# Editing an antibody Fv against a CENP-V/GFA domain-containing protein

The target is a CENP-V/GFA domain-containing protein.

Target sequence: MSNIGSCLCHKVKFSVPCEIKTVYHCHCSLCRKQTGTGANAATLVKENQFKWLMGKEYVATYKKETGFTSSFCNRCGSPVPNKINGTNYMWIPLGLLEQPFKPDLKLNFCIESKHDWVVLGDAHKNFAHLPELEEFLKFFE

Starting Fv, numbered sequentially along each chain: VH: EVQLQQSGPELEKPGASVKISCKASGYGSSMIQANWVKQSNGKSLEWIGNINSWFVKISYNQKFKGRATLTVDKSSSTAYMQLKSLTSEDSAVYYCARAGHDKDDFDYWGQGTTLTVSS VL: DIQMTQSPASLSASVGETVTITCRASKNIYDELAWYQQKQGKSPQLLVYNAFLLAEGVPSRFSGSGSGTQFSLKINSLQPEDFGSYYCQHTYKFPWTFGGGTKLEIK

Every structure and outcome here is a model's prediction, not a laboratory measurement.

## Step 1: heavy Leu55, light Tyr94

Q: What happens with leucine in place of heavy Phe55 and tyrosine in place of light Phe94?

A: Predicted affinity falls sharply, and the starting design remains the current lead. Heavy Phe55, in CDR-H2, lies against target Leu30, Thr66, Gly67 and Phe68, while light Phe94, in CDR-L3, meets target Glu65. The edited Fv cannot be placed reliably, so its contacts are unknown.

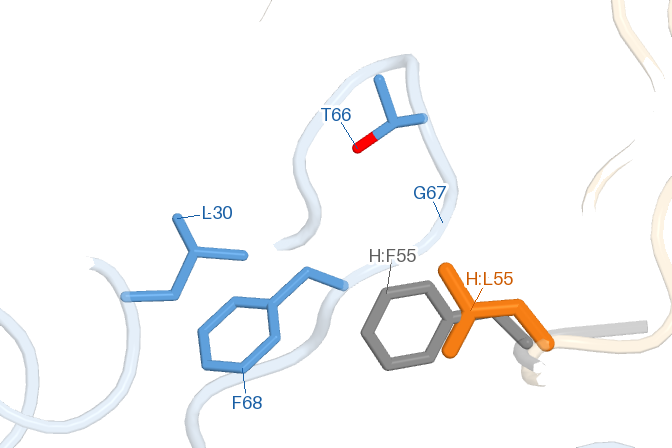
Leucine in place of heavy Phe55 near target Leu30, Thr66, Gly67 and Phe68, with the old side chain gray, the new orange and the target blue. These views use one predicted model apiece and draw its polar contacts as dashes; the text follows the consensus of the predictions, so the two can differ.

## Step 2: heavy Phe27 and Gly30

Q: What about phenylalanine in place of heavy Tyr27 and glycine in place of heavy Ser30?

A: The design scores level with the current lead and is not kept. In CDR-H1, position 27 loses only glancing contact, and glycine gives up serine's hydrogen bond to target Glu132. That bond may be dispensable, or offset by new packing on target Thr66 and Gly67.

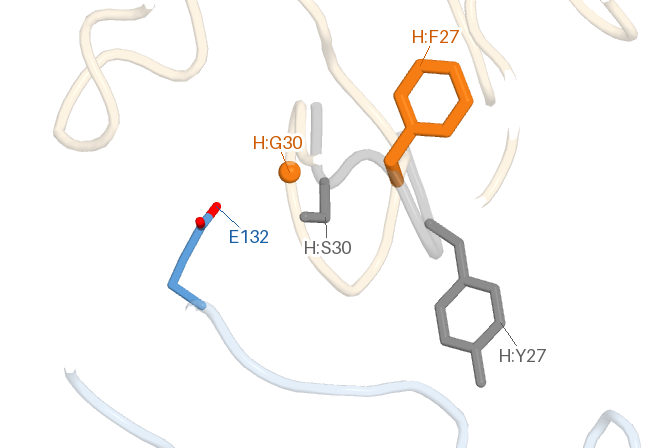
Heavy Phe27 and Gly30 near target Glu132, with the old binder overlaid on the new pose.

## Step 3: heavy Ile31 and Thr54

Q: How does the Fv fare with isoleucine in place of heavy Met31 and threonine in place of heavy Trp54?

A: It scores far below the current lead, with no dependable pose. Met31 only grazes target Glu132, whereas Trp54 covers target Leu130, Glu132, Leu133 and Phe136 and hydrogen-bonds to the Pro131 backbone. Stripping the large ring from this mostly hydrophobic patch is the likelier cause.

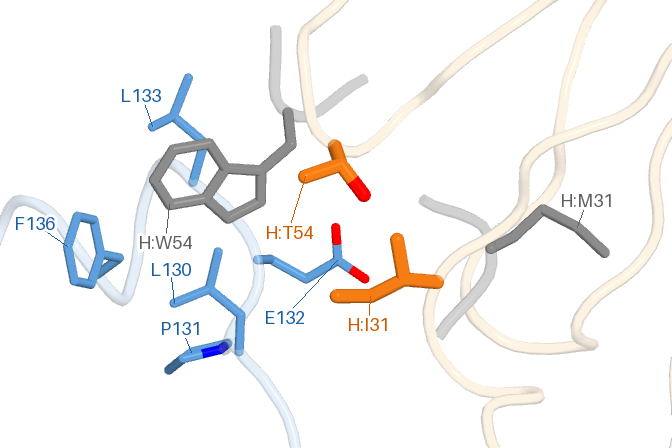
Heavy Thr54 and Ile31 with target Leu130, Pro131, Glu132, Leu133 and Phe136.

## Step 4: heavy Tyr28 and Ser57

Q: What comes of tyrosine in place of heavy Gly28 and serine in place of heavy Lys57?

A: Predicted affinity hardly moves, so the current lead stays. Tyrosine packs against target His129, which glycine only brushed. Serine loses lysine's packing and backbone hydrogen bond at target Glu65, and CDR-H3 sheds some packing too. Gains and losses may cancel.

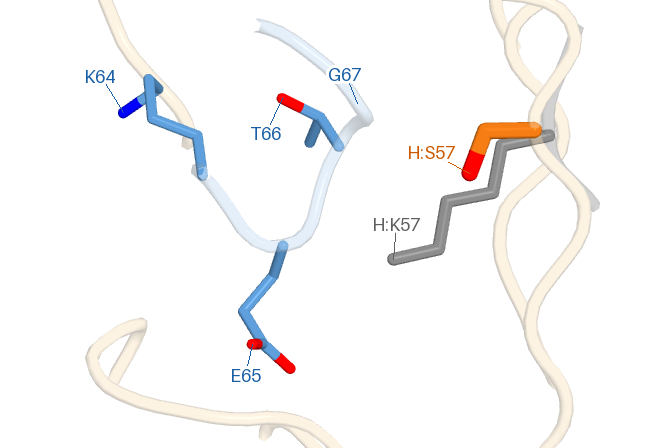
Serine in place of heavy Lys57 beside target Lys64, Glu65, Thr66 and Gly67.

## Step 5: heavy His32 and Glu103

Q: What follows from histidine in place of heavy Ile32 and glutamate in place of heavy Lys103?

A: Predicted affinity rises, and this becomes the current lead. Where isoleucine made faint contact, histidine packs on target Leu130 and Glu132 and hydrogen-bonds to the Leu130 backbone. Unlike the lysine, Glu103 in CDR-H3 engages the target, packing on Leu30 and Thr66 and hydrogen-bonding to Thr66. Heavy Asp102 also gains a salt bridge to target Lys33. Extra negative charge plausibly suits this lysine-bearing area, but either edit could be responsible.

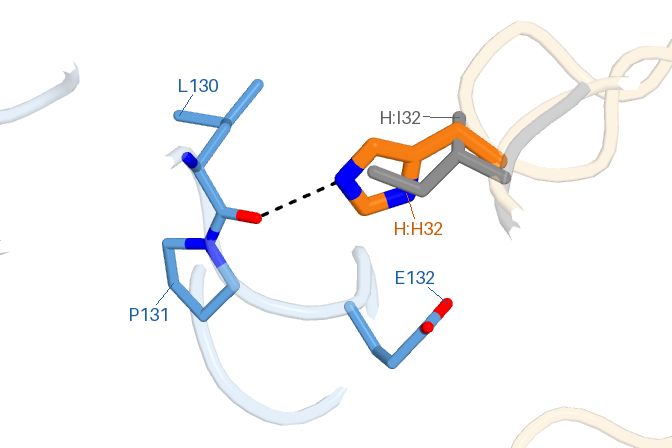
Histidine in place of heavy Ile32 beside target Leu130, Pro131 and Glu132.

## Step 6: heavy Glu28 and Gly55

Q: And with glutamate in place of heavy Gly28 and glycine in place of heavy Phe55?

A: This pair scores below the current lead and is dropped. Position 28 loses a backbone hydrogen bond to target His129. Without its ring, position 55 leaves target Leu30, Gly67 and Phe68 uncovered, and both it and heavy Val56 lose their backbone bonds to target Asn85.

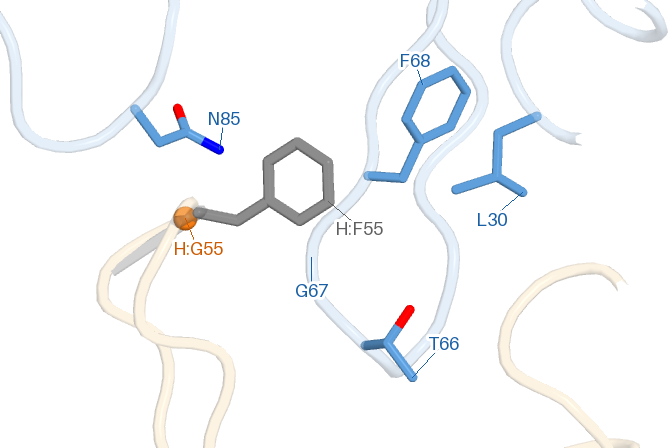
Glycine in place of heavy Phe55 near target Leu30, Thr66, Gly67, Phe68 and Asn85.

## Step 7: heavy Trp32 and Met54

Q: What is the effect of tryptophan in place of heavy His32 and methionine in place of heavy Trp54?

A: Predicted affinity falls, and the current lead stands. Trp32 loses histidine's bond to target Leu130 and only skims the surface. Met54 still reaches target Leu130 and Leu133 but misses Glu132 and Phe136. It also lacks a ring NH to bond with the target's Pro131 backbone, so hydrophobicity alone seems insufficient.

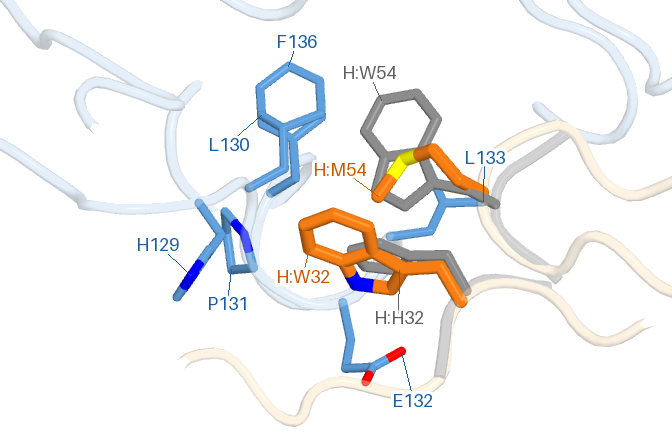
Heavy Met54 and Trp32 with target His129 through Leu133 and Phe136.

## Step 8: heavy Leu55, light Met94

Q: How about leucine in place of heavy Phe55 with methionine in place of light Phe94?

A: The result scores far below the current lead and is discarded. Leucine keeps target Gly67, Phe68 and Asn85 but misses Leu30. Light Met94 holds target Glu65 and adds Thr66, while heavy Tyr27 and Lys57 lose contacts. These modest shifts do not explain so large a fall.

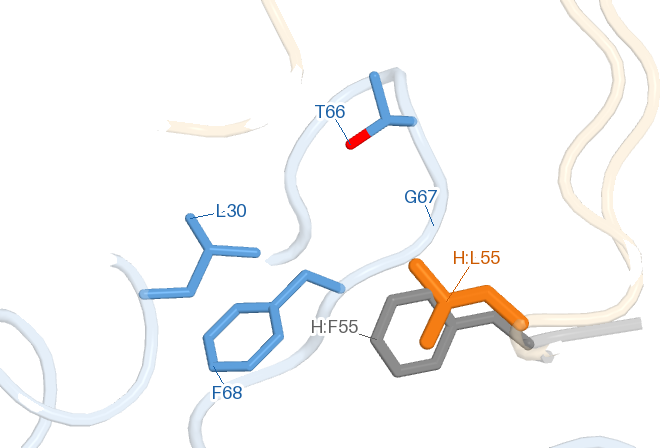
Leucine in place of heavy Phe55 near target Leu30, Thr66, Gly67 and Phe68.

## Step 9: heavy Tyr32 and Glu102

Q: What happens with tyrosine in place of heavy His32 and glutamate in place of heavy Asp102?

A: Predicted affinity is essentially unchanged, and neither edit is kept. Tyrosine loses histidine's hold on target Leu130, so that contact seems not to be essential. Glutamate gives up a side-chain bond to target Ser29 but preserves the Lys33 salt bridge and backbone bonds to Ser29 and Lys64. Either acid appears workable.

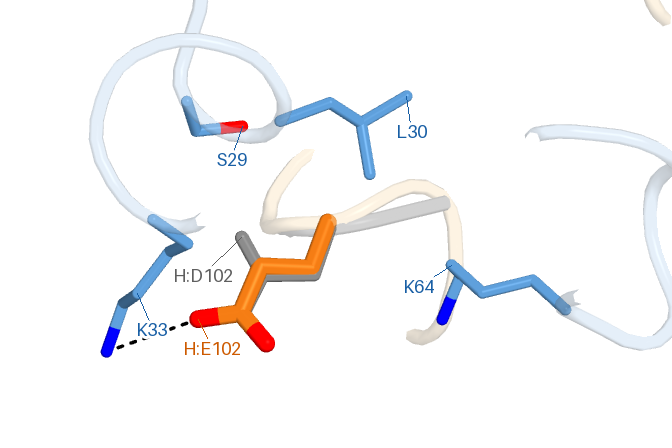
Glutamate in place of heavy Asp102 with target Ser29, Leu30, Lys33 and Lys64.

## Step 10: heavy Asn28 and Arg100

Q: What results from asparagine in place of heavy Gly28 and arginine in place of heavy Gly100?

A: The design scores above the current lead and replaces it. Asparagine packs on target His129 and hydrogen-bonds to it through its side chain, where glycine offered only backbone. Position 100 has no stable contact before or after, but arginine could reshape CDR-H3, since heavy His101 regains target Cys28 and Leu130. The gain comes despite losing heavy His32's bond to target Leu130 and the salt bridge to target Lys33.

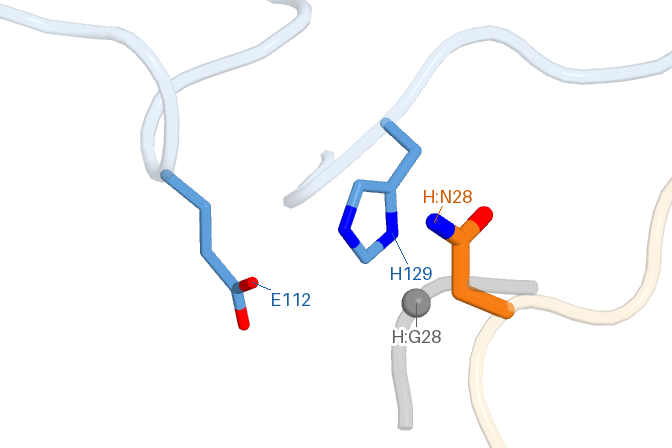
Asparagine in place of heavy Gly28 near target Glu112 and His129.

## Step 11: heavy Asn33, light Tyr96

Q: What about asparagine in place of heavy Gln33 and tyrosine in place of light Trp96?

A: Predicted affinity falls, leaving the current lead in place. Either amide at heavy 33 merely grazes target Thr66. Light Trp96 packs against that threonine and the smaller tyrosine does not, which may account for the decline.

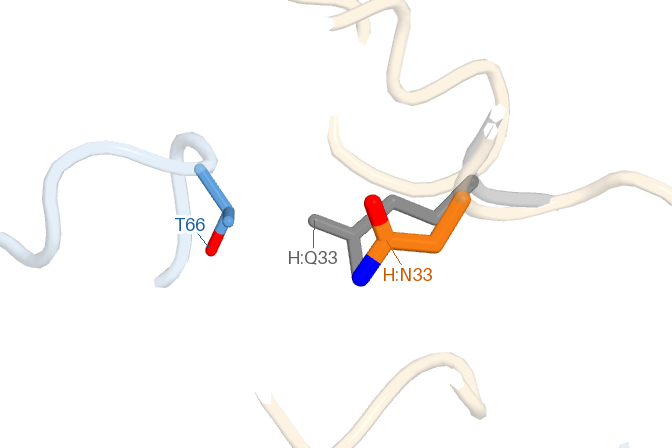
Asparagine in place of heavy Gln33 near target Thr66.

## Step 12: heavy Thr53, light Arg53

Q: How does the Fv respond to threonine in place of heavy Ser53 and arginine in place of light Leu53?

A: Predicted affinity rises, giving a new current lead. Threonine, like serine, only brushes target Glu132 and Leu133, and light 53, in CDR-L2, makes no lasting contact either way. Heavy Ser30 regains its bond to target Glu132 while heavy Tyr27 leaves target Glu112. The contacts offer no clear explanation.

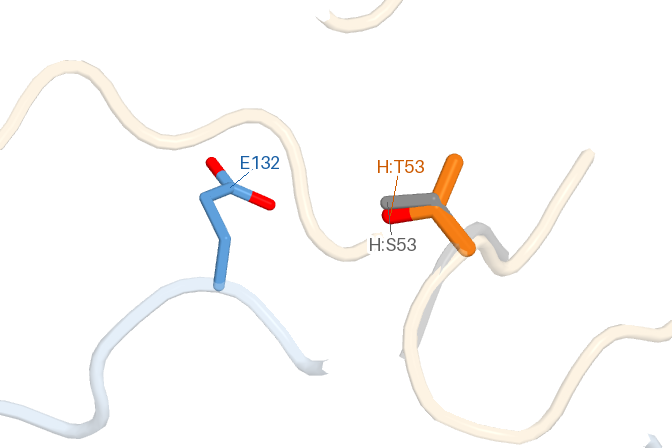
Threonine in place of heavy Ser53 near target Glu132.

## Step 13: heavy Ile33 and Met55

Q: What comes of isoleucine in place of heavy Gln33 and methionine in place of heavy Phe55?

A: The design lands far below the current lead and is set aside. Isoleucine loses a faint touch on target Thr66. Methionine keeps target Gly67 and Phe68 but loses Leu30 and the backbone bond to Asn85. Heavy Asp104's salt bridge to target Lys64 also disappears, suggesting a wider disturbance.

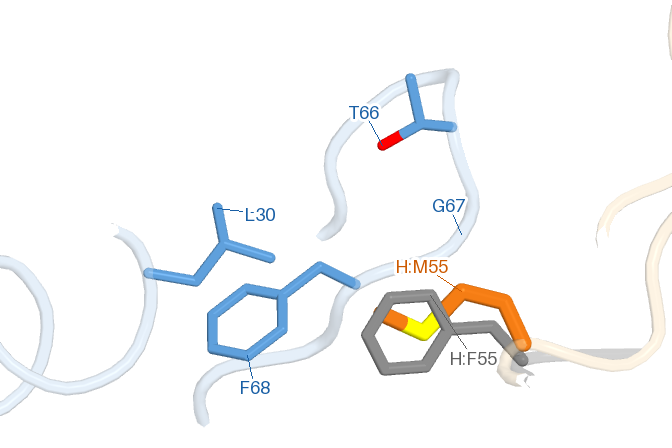
Methionine in place of heavy Phe55 near target Leu30, Thr66, Gly67 and Phe68.

## Step 14: heavy Val54 and Trp55

Q: And with valine in place of heavy Trp54 and tryptophan in place of heavy Phe55?

A: Predicted affinity falls, and the current lead is retained. Valine reaches only target Leu130, giving up Leu133, Phe136 and the Pro131 bond. Trp55 trades target Leu30 for Ile84, which apparently does not compensate.

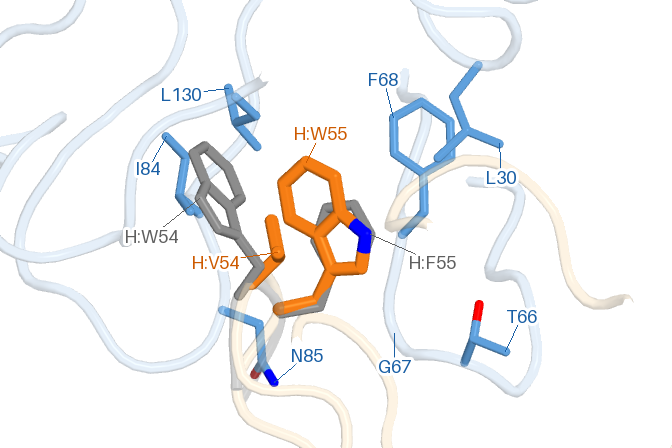
Heavy Trp55 and Val54 with target Leu30, Thr66, Gly67, Phe68, Ile84, Asn85 and Leu130.

## Step 15: heavy Trp55 and Val57

Q: What follows from tryptophan in place of heavy Phe55 and valine in place of heavy Lys57?

A: This scores below the current lead and is not adopted. Trp55 again misses target Leu30, and valine loses lysine's hold on target Glu65. Since Ser57 lost that hold in step 4 without a net cost, tryptophan is the stronger suspect, though it is never tested alone.

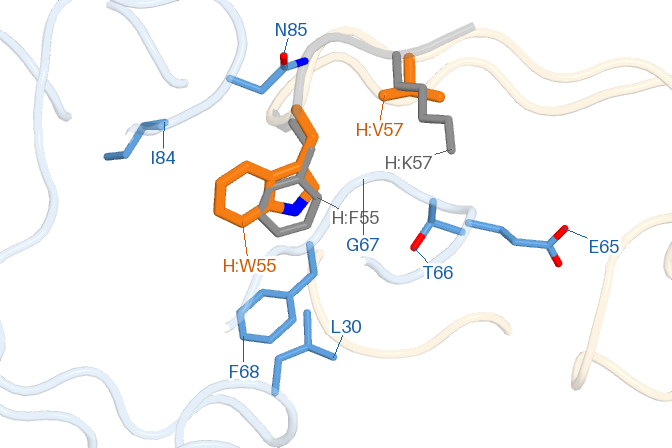
Heavy Trp55 and Val57 with target Leu30, Glu65 through Phe68, Ile84 and Asn85.

## The final design

The best design comes from step 12. It carries heavy Asn28, His32, Thr53, Arg100 and Glu103 with light Arg53, and scores far above the start with a confidently modelled interface.

Final sequence: VH: EVQLQQSGPELEKPGASVKISCKASGYNSSMHQANWVKQSNGKSLEWIGNINTWFVKISYNQKFKGRATLTVDKSSSTAYMQLKSLTSEDSAVYYCARARHDEDDFDYWGQGTTLTVSS VL: DIQMTQSPASLSASVGETVTITCRASKNIYDELAWYQQKQGKSPQLLVYNAFRLAEGVPSRFSGSGSGTQFSLKINSLQPEDFGSYYCQHTYKFPWTFGGGTKLEIK

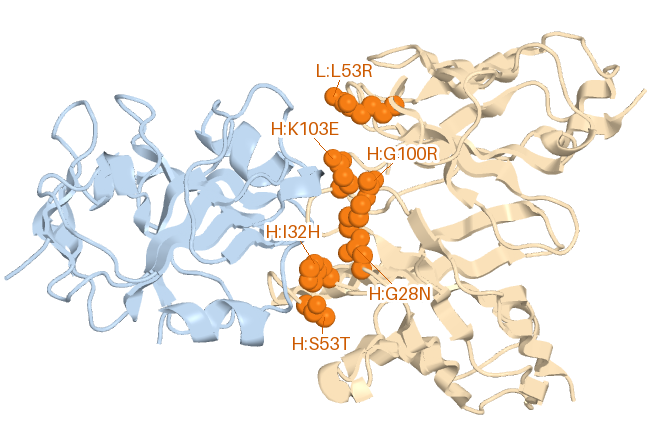
The final complex, with the target pale blue, the binder pale orange and side chains that differ from the start as orange spheres.

## What this target wants from a binder

The predictions favor two aromatic anchors in CDR-H2. Heavy Trp54 covers target Leu130, Leu133 and Phe136 while bonding to the Pro131 backbone. Heavy Phe55 spans target Leu30, Gly67 and Phe68, with nearby binder backbone bonded to target Asn85.

Around these, they favor polar side chains: heavy Asn28 against target His129, heavy His32 against target Leu130 and Pro131, and acids at heavy 102 to 104 facing target Ser29 and Lys64. Light Phe94 and Trp96 cover target Glu65 and Thr66. Heavy 27 and 30 appear more forgiving.

Edits always come in pairs, so individual credit is uncertain. Still, the predictions argue against shrinking light Trp96 and, most consistently, against replacing heavy Trp54 or Phe55: every design that changes either anchor scores lower.